How does a protein grip a surface made largely of long, charged, flexible side chains? That is the problem posed by this site on an ArsR family transcriptional regulator from an Omnitrophica bacterium. Its helices bristle with lysines and arginines, with a few alanines and leucines between them, and the neighboring loops are mostly polar.

Here is the target: MVDTLSLTKSKIRRALLRLFFANPSQKYYLRELERKLGYSAGNIRRELLRLKEDELFTTQKTANLLYYSLNSSHPLFEELKSIVSKTTQDDRSLKKALSSVLLKKHG

And here is our starting binder, a nanobody of 117 residues: DVQLVESGGGVVQPGGSLRLSCVASGYLSNFLYVGWYRQAPGKEREKVAHIFVFGNTNYADSAKGRFTISRDESKNTVYLQMNSLRPEDTAAYYCRAEDFTGNPDYWGQGTLVTVSS

Computed backbone of the complex, before any changes:
């Protein structure tokens, strides 16, 4: 079961979705994400773990660093990619659009 | 093409205050962060403060407690309120932004702040 309701409550999680879906083939390590998003590494790691548990994100170890990237095989991948790319103008719009996806999956 | 335009610099006495403005030509939500950097004569450019897309902020140690970064999304403007200014705050102040796609950093032209006794 994907805990998709938490996608809309966390600013950090929405920021991660914005960043990763703006660059869907890119990978990032934790310190890089801390610099780009301005949240503590601990808070970002907590959200990354939740995204990995939901299988939205995956990890790989390359050159002794742990990288995070999108799981392009996730059933929601294409829908989330479309939503994030169309709502980059406004976090309020992104939050609302993500809520719509979650309601469809639970309803 | 993104443009950042700073204003609000000037000459003040020690202990004085200034408010810098940085107006972006596009939505602030297009950036991972907008921030202020400064460069004093003979020194390297250094971070002063960042405000990130969802409102969280980071400050350099030299700015903590004296400077406040804020924004008005309806005006596409980021502010730096500088209080308790000291002579060592004399510098050119630059607005900087990085977008979500990792394209080149955007920099403003700079605005000069002089704190003189």
């Amino acid at each position: 079961m994907v805990d998709t309701l938490s996608l809309t409550k966390s600013k950090i999680r929405r920021a991660l979705l914005r960043l990763f879906f703006a660059n869907p083939s890119q990978k990032y390590y934790l310190r890089e994400l801390e610099r780009k998003l301005g949240y503590s590494a601990g808070n970002i790691r907590r959200e990354l773990l939740r995204l990995k548990e939901d299988e939205l994100f995956t990890t790989q170890k390359t050159a002794n660093l742990l990288y995070y990237s999108l799981n392009s095989s996730h059933p929601l991948f294409e829908e989330l990619k479309s939503i994030v790319s169309k709502t980059t103008q406004d976090d309020r719009s992104l939050k609302k659009a993500l809520s719509s996806v979650l309601l469809k999956k639970h309803g | 093409d993104v443009q950042l335009v700073e204003s609000g610099g000037g000459v003040v006495q020690p202990g004085g205050s200034l408010r810098l403005s940085c107006v972006a030509s596009g939505y602030l939500s297009n950036f991972l962060y907008v921030g202020w950097y400064r460069q004093a004569p003979g020194k390297e450019r250094e971070k002063v403060a960042h405000i990130f897309v969802f409102g969280n902020t980071n400050y350099a140690d030299s700015a903590k407690g004296r400077f406040t970064i804020s924004r008005d999304e309806s005006k596409n403007t980021v502010y730096l309120q500088m209080n308790s200014l000291r002579p060592e705050d004399t510098a050119a102040y630059y607005c900087r932004a990085e977008d979500f796609t990792g394209n080149p950093d955007y920099w403003g032209q700079g605005t000069l702040v002089t704190v003189s006794s």

We number each chain sequentially, without an antibody scheme. Every structure and outcome here is a computer prediction, and none has been measured. Each round makes its swaps on the best design so far, which we call the baseline.

We begin in CDR2, with Val53Thr and Asn56Ser. Val53 only grazes target Arg18, while Asn56 hydrogen-bonds to the target backbone at Leu37 and Gly38, and to Tyr39, against which it also rests. The predicted hold on the target becomes far looser. No reliable bound structure emerges. Serine may be too short to reach asparagine's partners, though we cannot separate the two swaps.

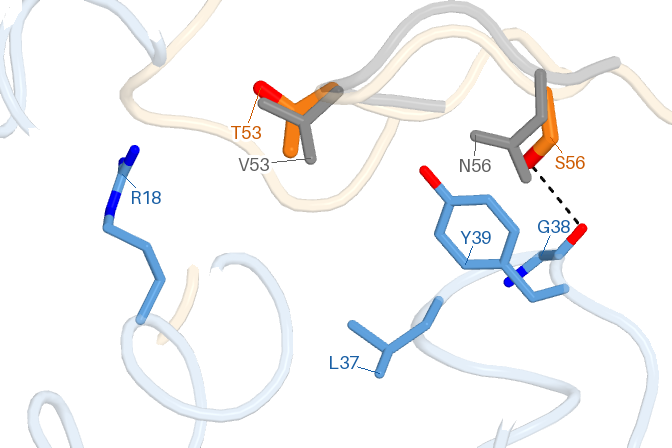
Asn56Ser and Val53Thr, with old side chains in gray, new ones in orange, and target Arg18, Leu37, Gly38 and Tyr39 in blue. These views use one predicted model apiece and draw its polar contacts as dashes; some don't hold up in repeat predictions, and the text doesn't count them.

Next, Asn56Ser comes paired with Leu32Phe in CDR1, where the leucine lies against target Leu19 and Lys36. These swaps are expected to leave a much weaker binder. Its placement is uncertain, so we have no new contacts to read. The ring could crowd the leucine's space, but the serine is also a suspect.

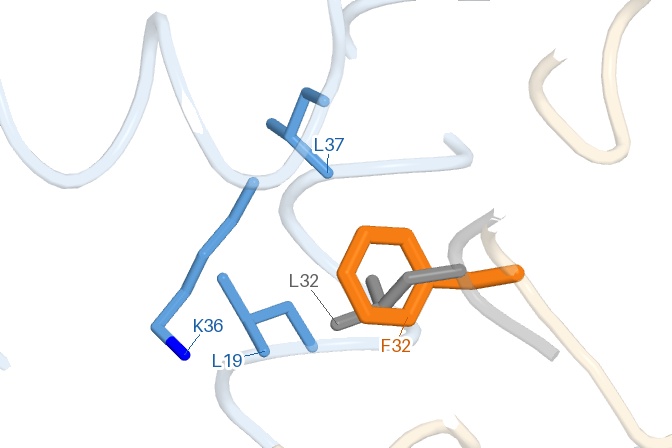
Leu32Phe, overlaid on the earlier design's pose, with target Leu19, Lys36 and Leu37.

Now take Asn30Leu in CDR1 and Phe52Ile in CDR2. Asn30 brushes target Arg18 and Thr88, and Phe52 covers the target's Lys36, Leu37 and Gly38. Together, the swaps give a computed affinity that is badly compromised. The complex cannot be modelled with confidence. Perhaps a branched side chain covers that helix end less well than a flat ring, although either swap could be responsible.

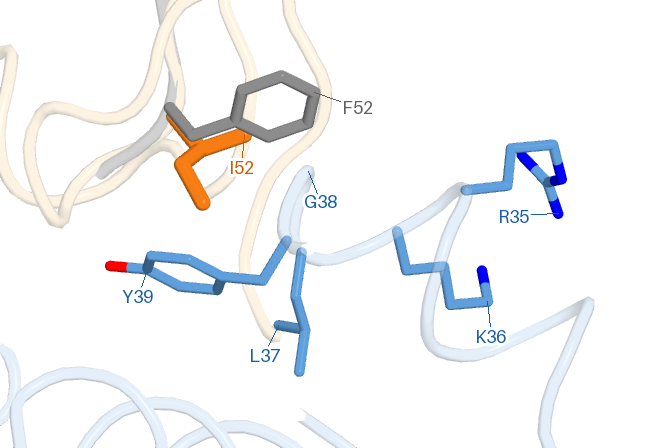
Phe52Ile, overlaid on the earlier design's pose, with target residues Arg35 through Tyr39.

Glu98Asp, in CDR3, changes a residue that forms salt bridges with target Arg35 and Lys36. Predicted binding is far worse than the baseline's, and no trustworthy pose remains. Aspartate keeps the charge but is one methylene shorter, which suggests that the carboxylate needs glutamate's reach.

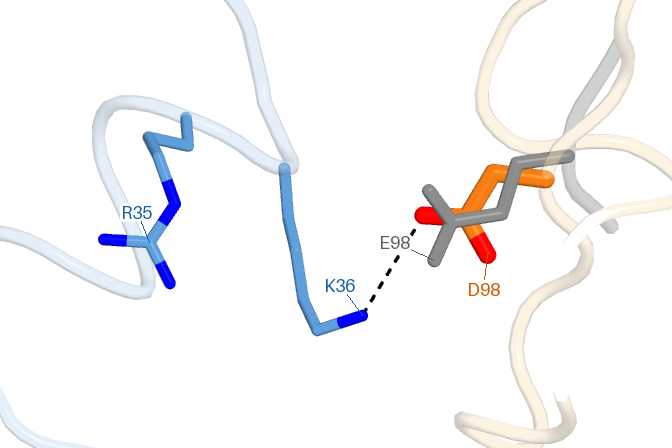
Glu98Asp beside target Arg35 and Lys36.

Back in CDR2, we have Phe52His and Phe54Trp. Phe52 lies over the target's Lys36 to Gly38, while Phe54 sits among target Lys11, Arg14, Ala15 and Asp91, its backbone hydrogen-bonded to that lysine. If we introduce both, we see much looser binding in the prediction, with no dependable structure. Both positions stay aromatic, so histidine's polarity, tryptophan's bulk, or both may be at fault.

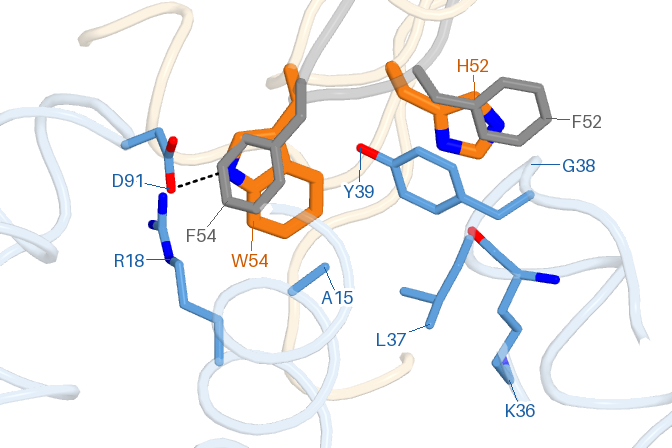
Phe54Trp and Phe52His among target residues including Ala15, Arg18, Lys36, Tyr39 and Asp91.

Consider Phe100Leu in CDR3. The phenylalanine leans on target Arg18 and Leu19, and its backbone hydrogen-bonds to target Asn23. The computed effect is strongly unfavorable for binding, and the binder finds no convincing position. Leucine is still hydrophobic, so the ring's breadth and flatness probably matter.

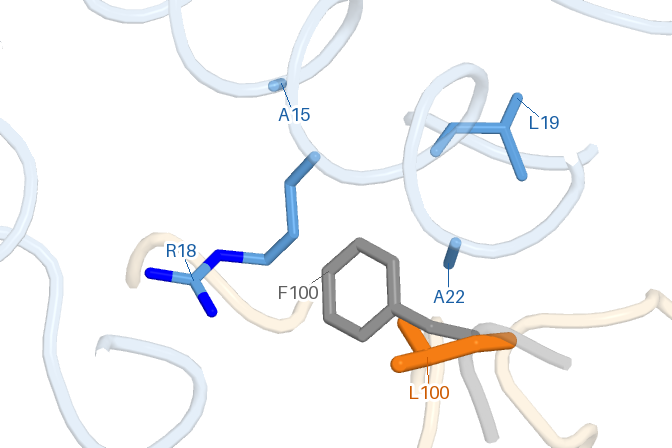
Phe100Leu with target Ala15, Arg18, Leu19 and Ala22.

The same ring is replaced in Phe100Met, alongside Tyr33Gln in CDR1, where the tyrosine just skims target Lys36. The modelled hold is far looser, again without a reliable pose. This fits a need for a ring at binder position 100, though the glutamine may contribute. Our baseline is still the starting design.

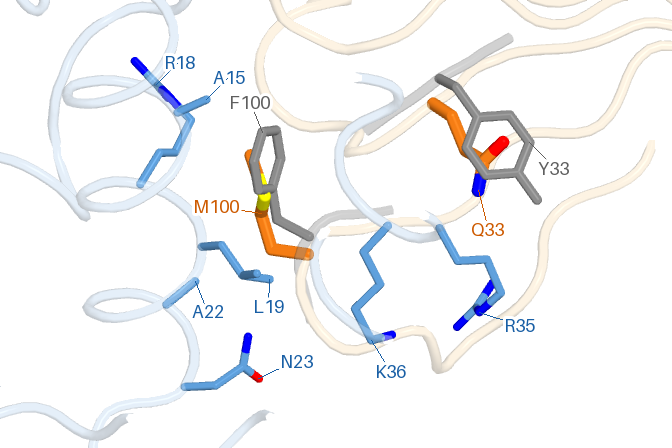
Phe100Met and Tyr33Gln with target residues including Arg18, Leu19, Asn23 and Lys36.

The next round combines Tyr33Asn with Thr101Ser in CDR3. Both old residues make only glancing contact, with target Lys36 and Asn23 respectively. The swaps are predicted to leave a stronger binder, and both enter the baseline. Asn33 hydrogen-bonds to the backbone of target Lys36, while Ser101 stays marginal. Elsewhere, binder Phe54 gains contact with target Arg18, and binder Phe100 with target Ala22. Against that, binder Ser29 loses its hydrogen bond to the target's Gln89 backbone, and binder Arg96 nears the like charge of target Arg35. The new bond may help, but neither swap has been tested alone.

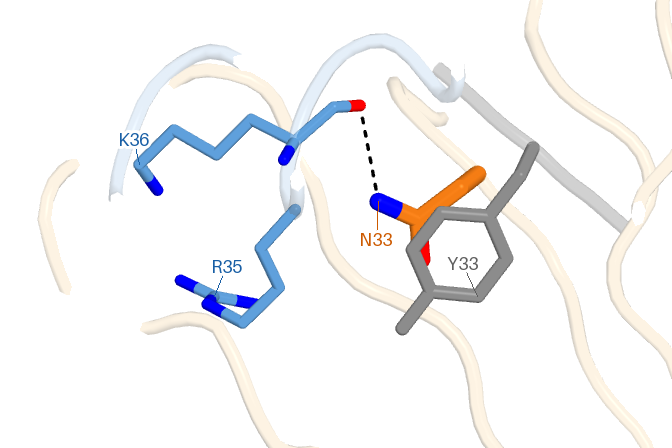
Tyr33Asn beside target Arg35 and Lys36.

Phe54Tyr adds a hydroxyl to the ring that now touches target Lys11, Arg14, Ala15, Arg18 and Asp91. It gives a predicted affinity that is improved, and we carry it forward. Tyr54 keeps most of that packing and hydrogen-bonds to target Arg18 and Asp91, though its backbone bond to Lys11 goes. Binder Ser29 regains its bond to target Gln89, and binder Phe100 leaves target Ala22. The hydroxyl likely suits the charged groups around the ring.

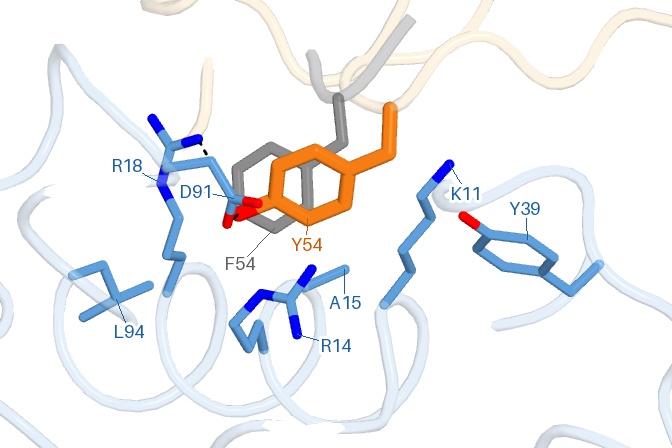
Phe54Tyr among target residues including Lys11, Arg14, Ala15, Arg18 and Asp91.

Tyr54Val then puts a small branched side chain in place of that packed, hydrogen-bonded ring. Computed binding is worse than the baseline's, so tyrosine stays. Valine touches only target Lys11 and Tyr39, and binder Asn56 loses its hydrogen bond to the latter. Valine seems too short to span the gap to target Asp91.

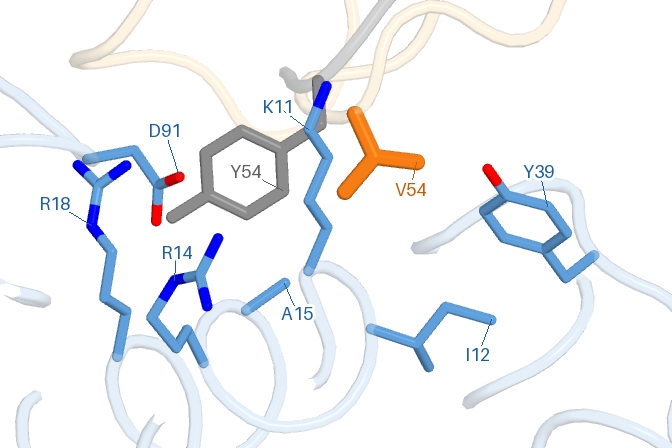
Tyr54Val with target residues including Lys11, Arg18, Tyr39 and Asp91.

We return to CDR1 for Leu32Tyr, where the baseline's leucine rests on target Lys36. If we introduce it, we see far looser predicted binding, and no credible pose. Both aromatic replacements here have now fared poorly, this one without a companion swap, so the space probably cannot take a large ring.

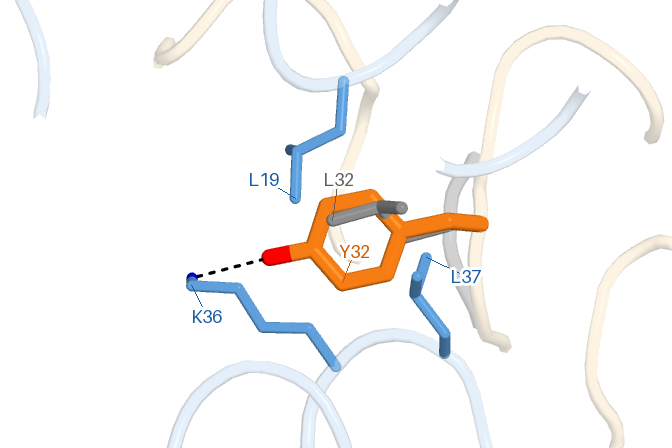
Leu32Tyr with target Leu19, Lys36 and Leu37.

Also in CDR1 are Ser29Tyr and Asn33Phe. Ser29 touches target Gln89, bonds to its backbone, and uses its own backbone to bond to target Arg18. Asn33 bonds to the target's Lys36 backbone. The predicted effect is favorable for binding, and both swaps join the baseline. Tyr29 keeps the backbone bond to target Arg18, lies against that residue and the stretch from Thr88 to Asp91, and hydrogen-bonds to Asp91 and the Asp90 backbone. Binder Asn30 gains a bond to the target's Thr88 backbone, while Phe33 merely brushes target Lys36. The tyrosine's broad contact is a tempting explanation, but this round does not isolate it.

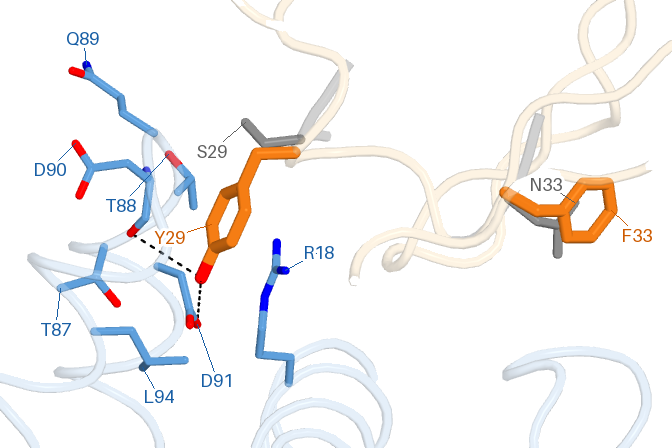
Ser29Tyr and Asn33Phe with target Arg18, Thr87 through Asp91, and Leu94.

Nearby, Tyr27Asn replaces a CDR1 ring that rests on target Gln89. The computed hold is neither appreciably tighter nor looser, and we keep the tyrosine. Asn27 hydrogen-bonds to that glutamine's backbone, apparently a fair trade for the lost packing.

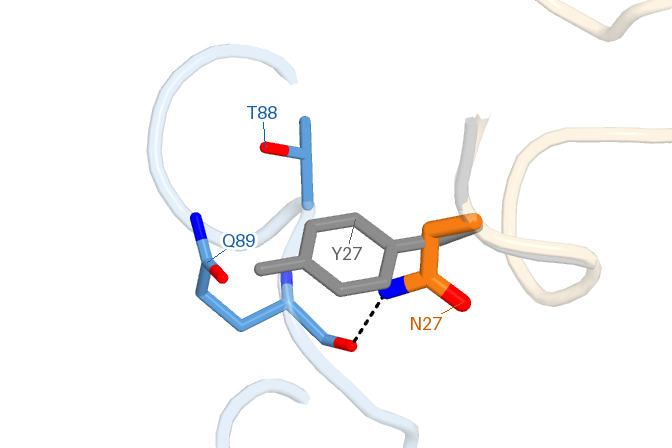
Tyr27Asn beside target Thr88 and Gln89.

In CDR3, Ser101His changes a residue that hardly reaches target Asn23. This swap is expected to leave about as good a binder, so the baseline stands. Histidine touches target Ala22 and bonds to its backbone. These added contacts bring no clear gain, perhaps because they compete with water at the interface's edge.

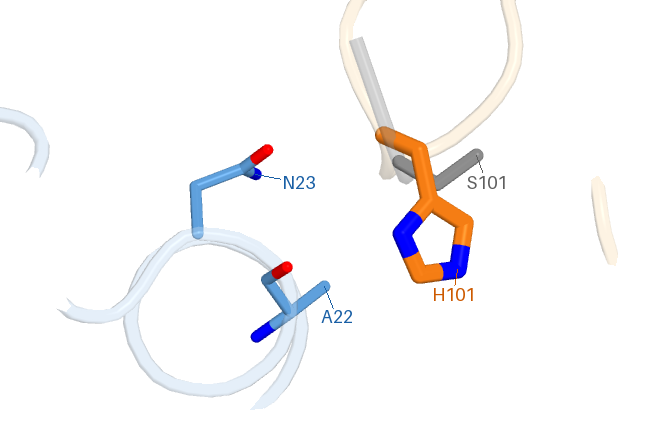
Ser101His beside target Ala22 and Asn23.

Phe33Thr replaces the CDR1 ring that lightly meets target Lys36. It gives a modelled affinity that is compromised, and phenylalanine stays. Threonine touches the lysine just as lightly, so the local contacts do not explain the result. The effect may be indirect, through loop shape: binder Tyr29 loses its bond to the target's Asp90 backbone, and binder Leu32 loses contact with target Leu19.

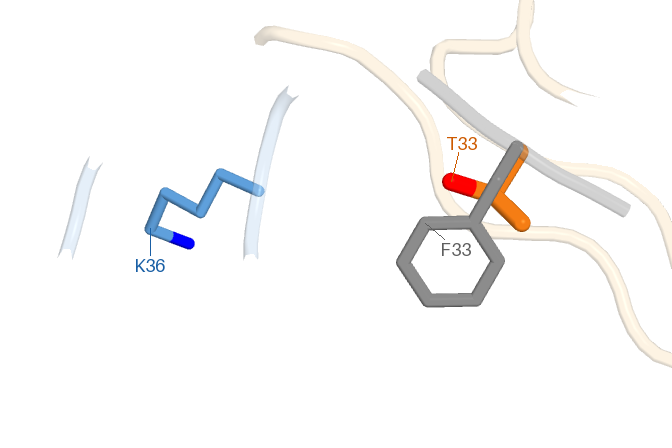
Phe33Thr beside target Lys36.

Tyr29Glu puts a carboxylate where the ring spans target Arg18 and Thr88 through Asp91. Predicted binding is worse than the baseline's, and the swap is dropped. Glu29 retains only the backbone bond to target Arg18, and binder Asn30 loses its bond to target Thr88. This supports a contribution from the tyrosine, though the target's nearby aspartates may also repel glutamate.

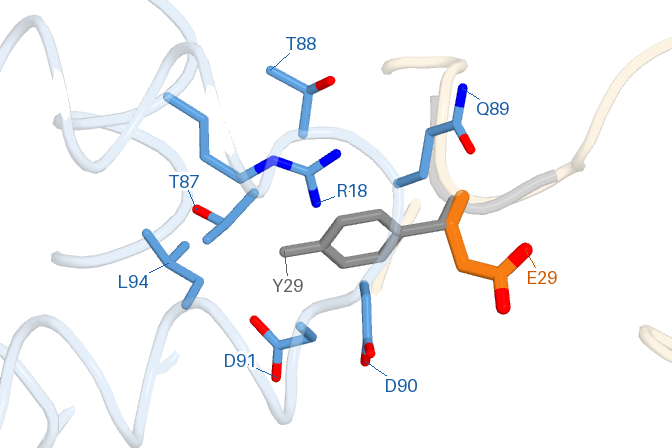
Tyr29Glu with target Arg18, Thr87 through Asp91, and Leu94.

Now pair Tyr29Gln, at that same position, with Phe52Gly, where the CDR2 ring covers target Lys36 to Gly38. If we introduce these, we see much looser computed binding, with no reliable structure to inspect. Packing is probably lost on both patches, and glycine may loosen the loop, but we cannot apportion the loss.

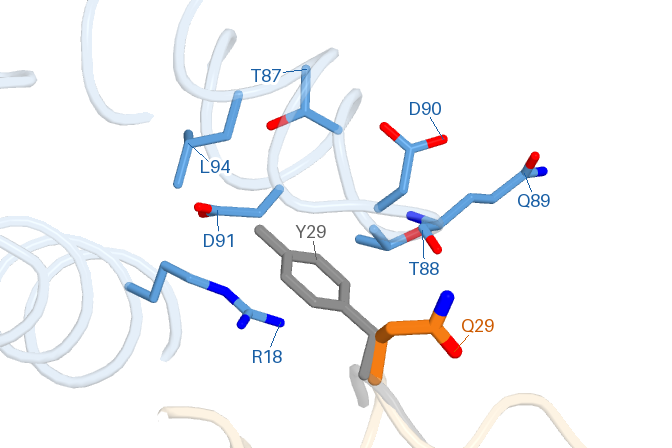
Tyr29Gln, overlaid on the earlier design's pose, with target Arg18, Thr87 through Asp91, and Leu94.

The best design overall therefore differs from the start by Ser29Tyr, Tyr33Phe (by way of asparagine), Phe54Tyr and Thr101Ser. It is predicted to bind far better than the starting nanobody, and its interface is modelled with confidence.

Here is its sequence: DVQLVESGGGVVQPGGSLRLSCVASGYLYNFLFVGWYRQAPGKEREKVAHIFVYGNTNYADSAKGRFTISRDESKNTVYLQMNSLRPEDTAAYYCRAEDFSGNPDYWGQGTLVTVSS

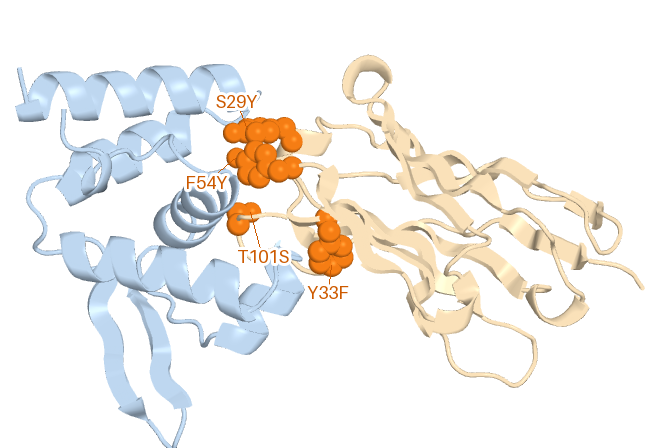
The whole final complex, with the target in pale blue, the binder in pale orange, and side chains that differ from the start as orange spheres.

So what does this target want? The predictions favor aromatic rings laid along its long side chains and backbone, with hydroxyls where polar partners lie within reach. On the binder, that means tyrosines at 29 and 54, both hydrogen-bonded to target Asp91, and phenylalanine at 100, against target Arg18 and Leu19. They favor leucine at 32, against target Leu19 and Lys36, and a full-length glutamate at 98, which ends up salt-bridged to that lysine. Binder Phe52 and Asn56 cover the target's Lys36 to Tyr39 and look worth keeping, although they were only changed alongside other residues. Binder positions 27 and 101 appear more forgiving, while 33 prefers phenylalanine to threonine despite its faint contact.

The predictions argue against a large ring at binder position 32, a shorter acid at 98, an acid at 29, and aliphatic replacements at 54 or 100. On this charged surface, they favor side chains whose length and shape fit as well as their charge.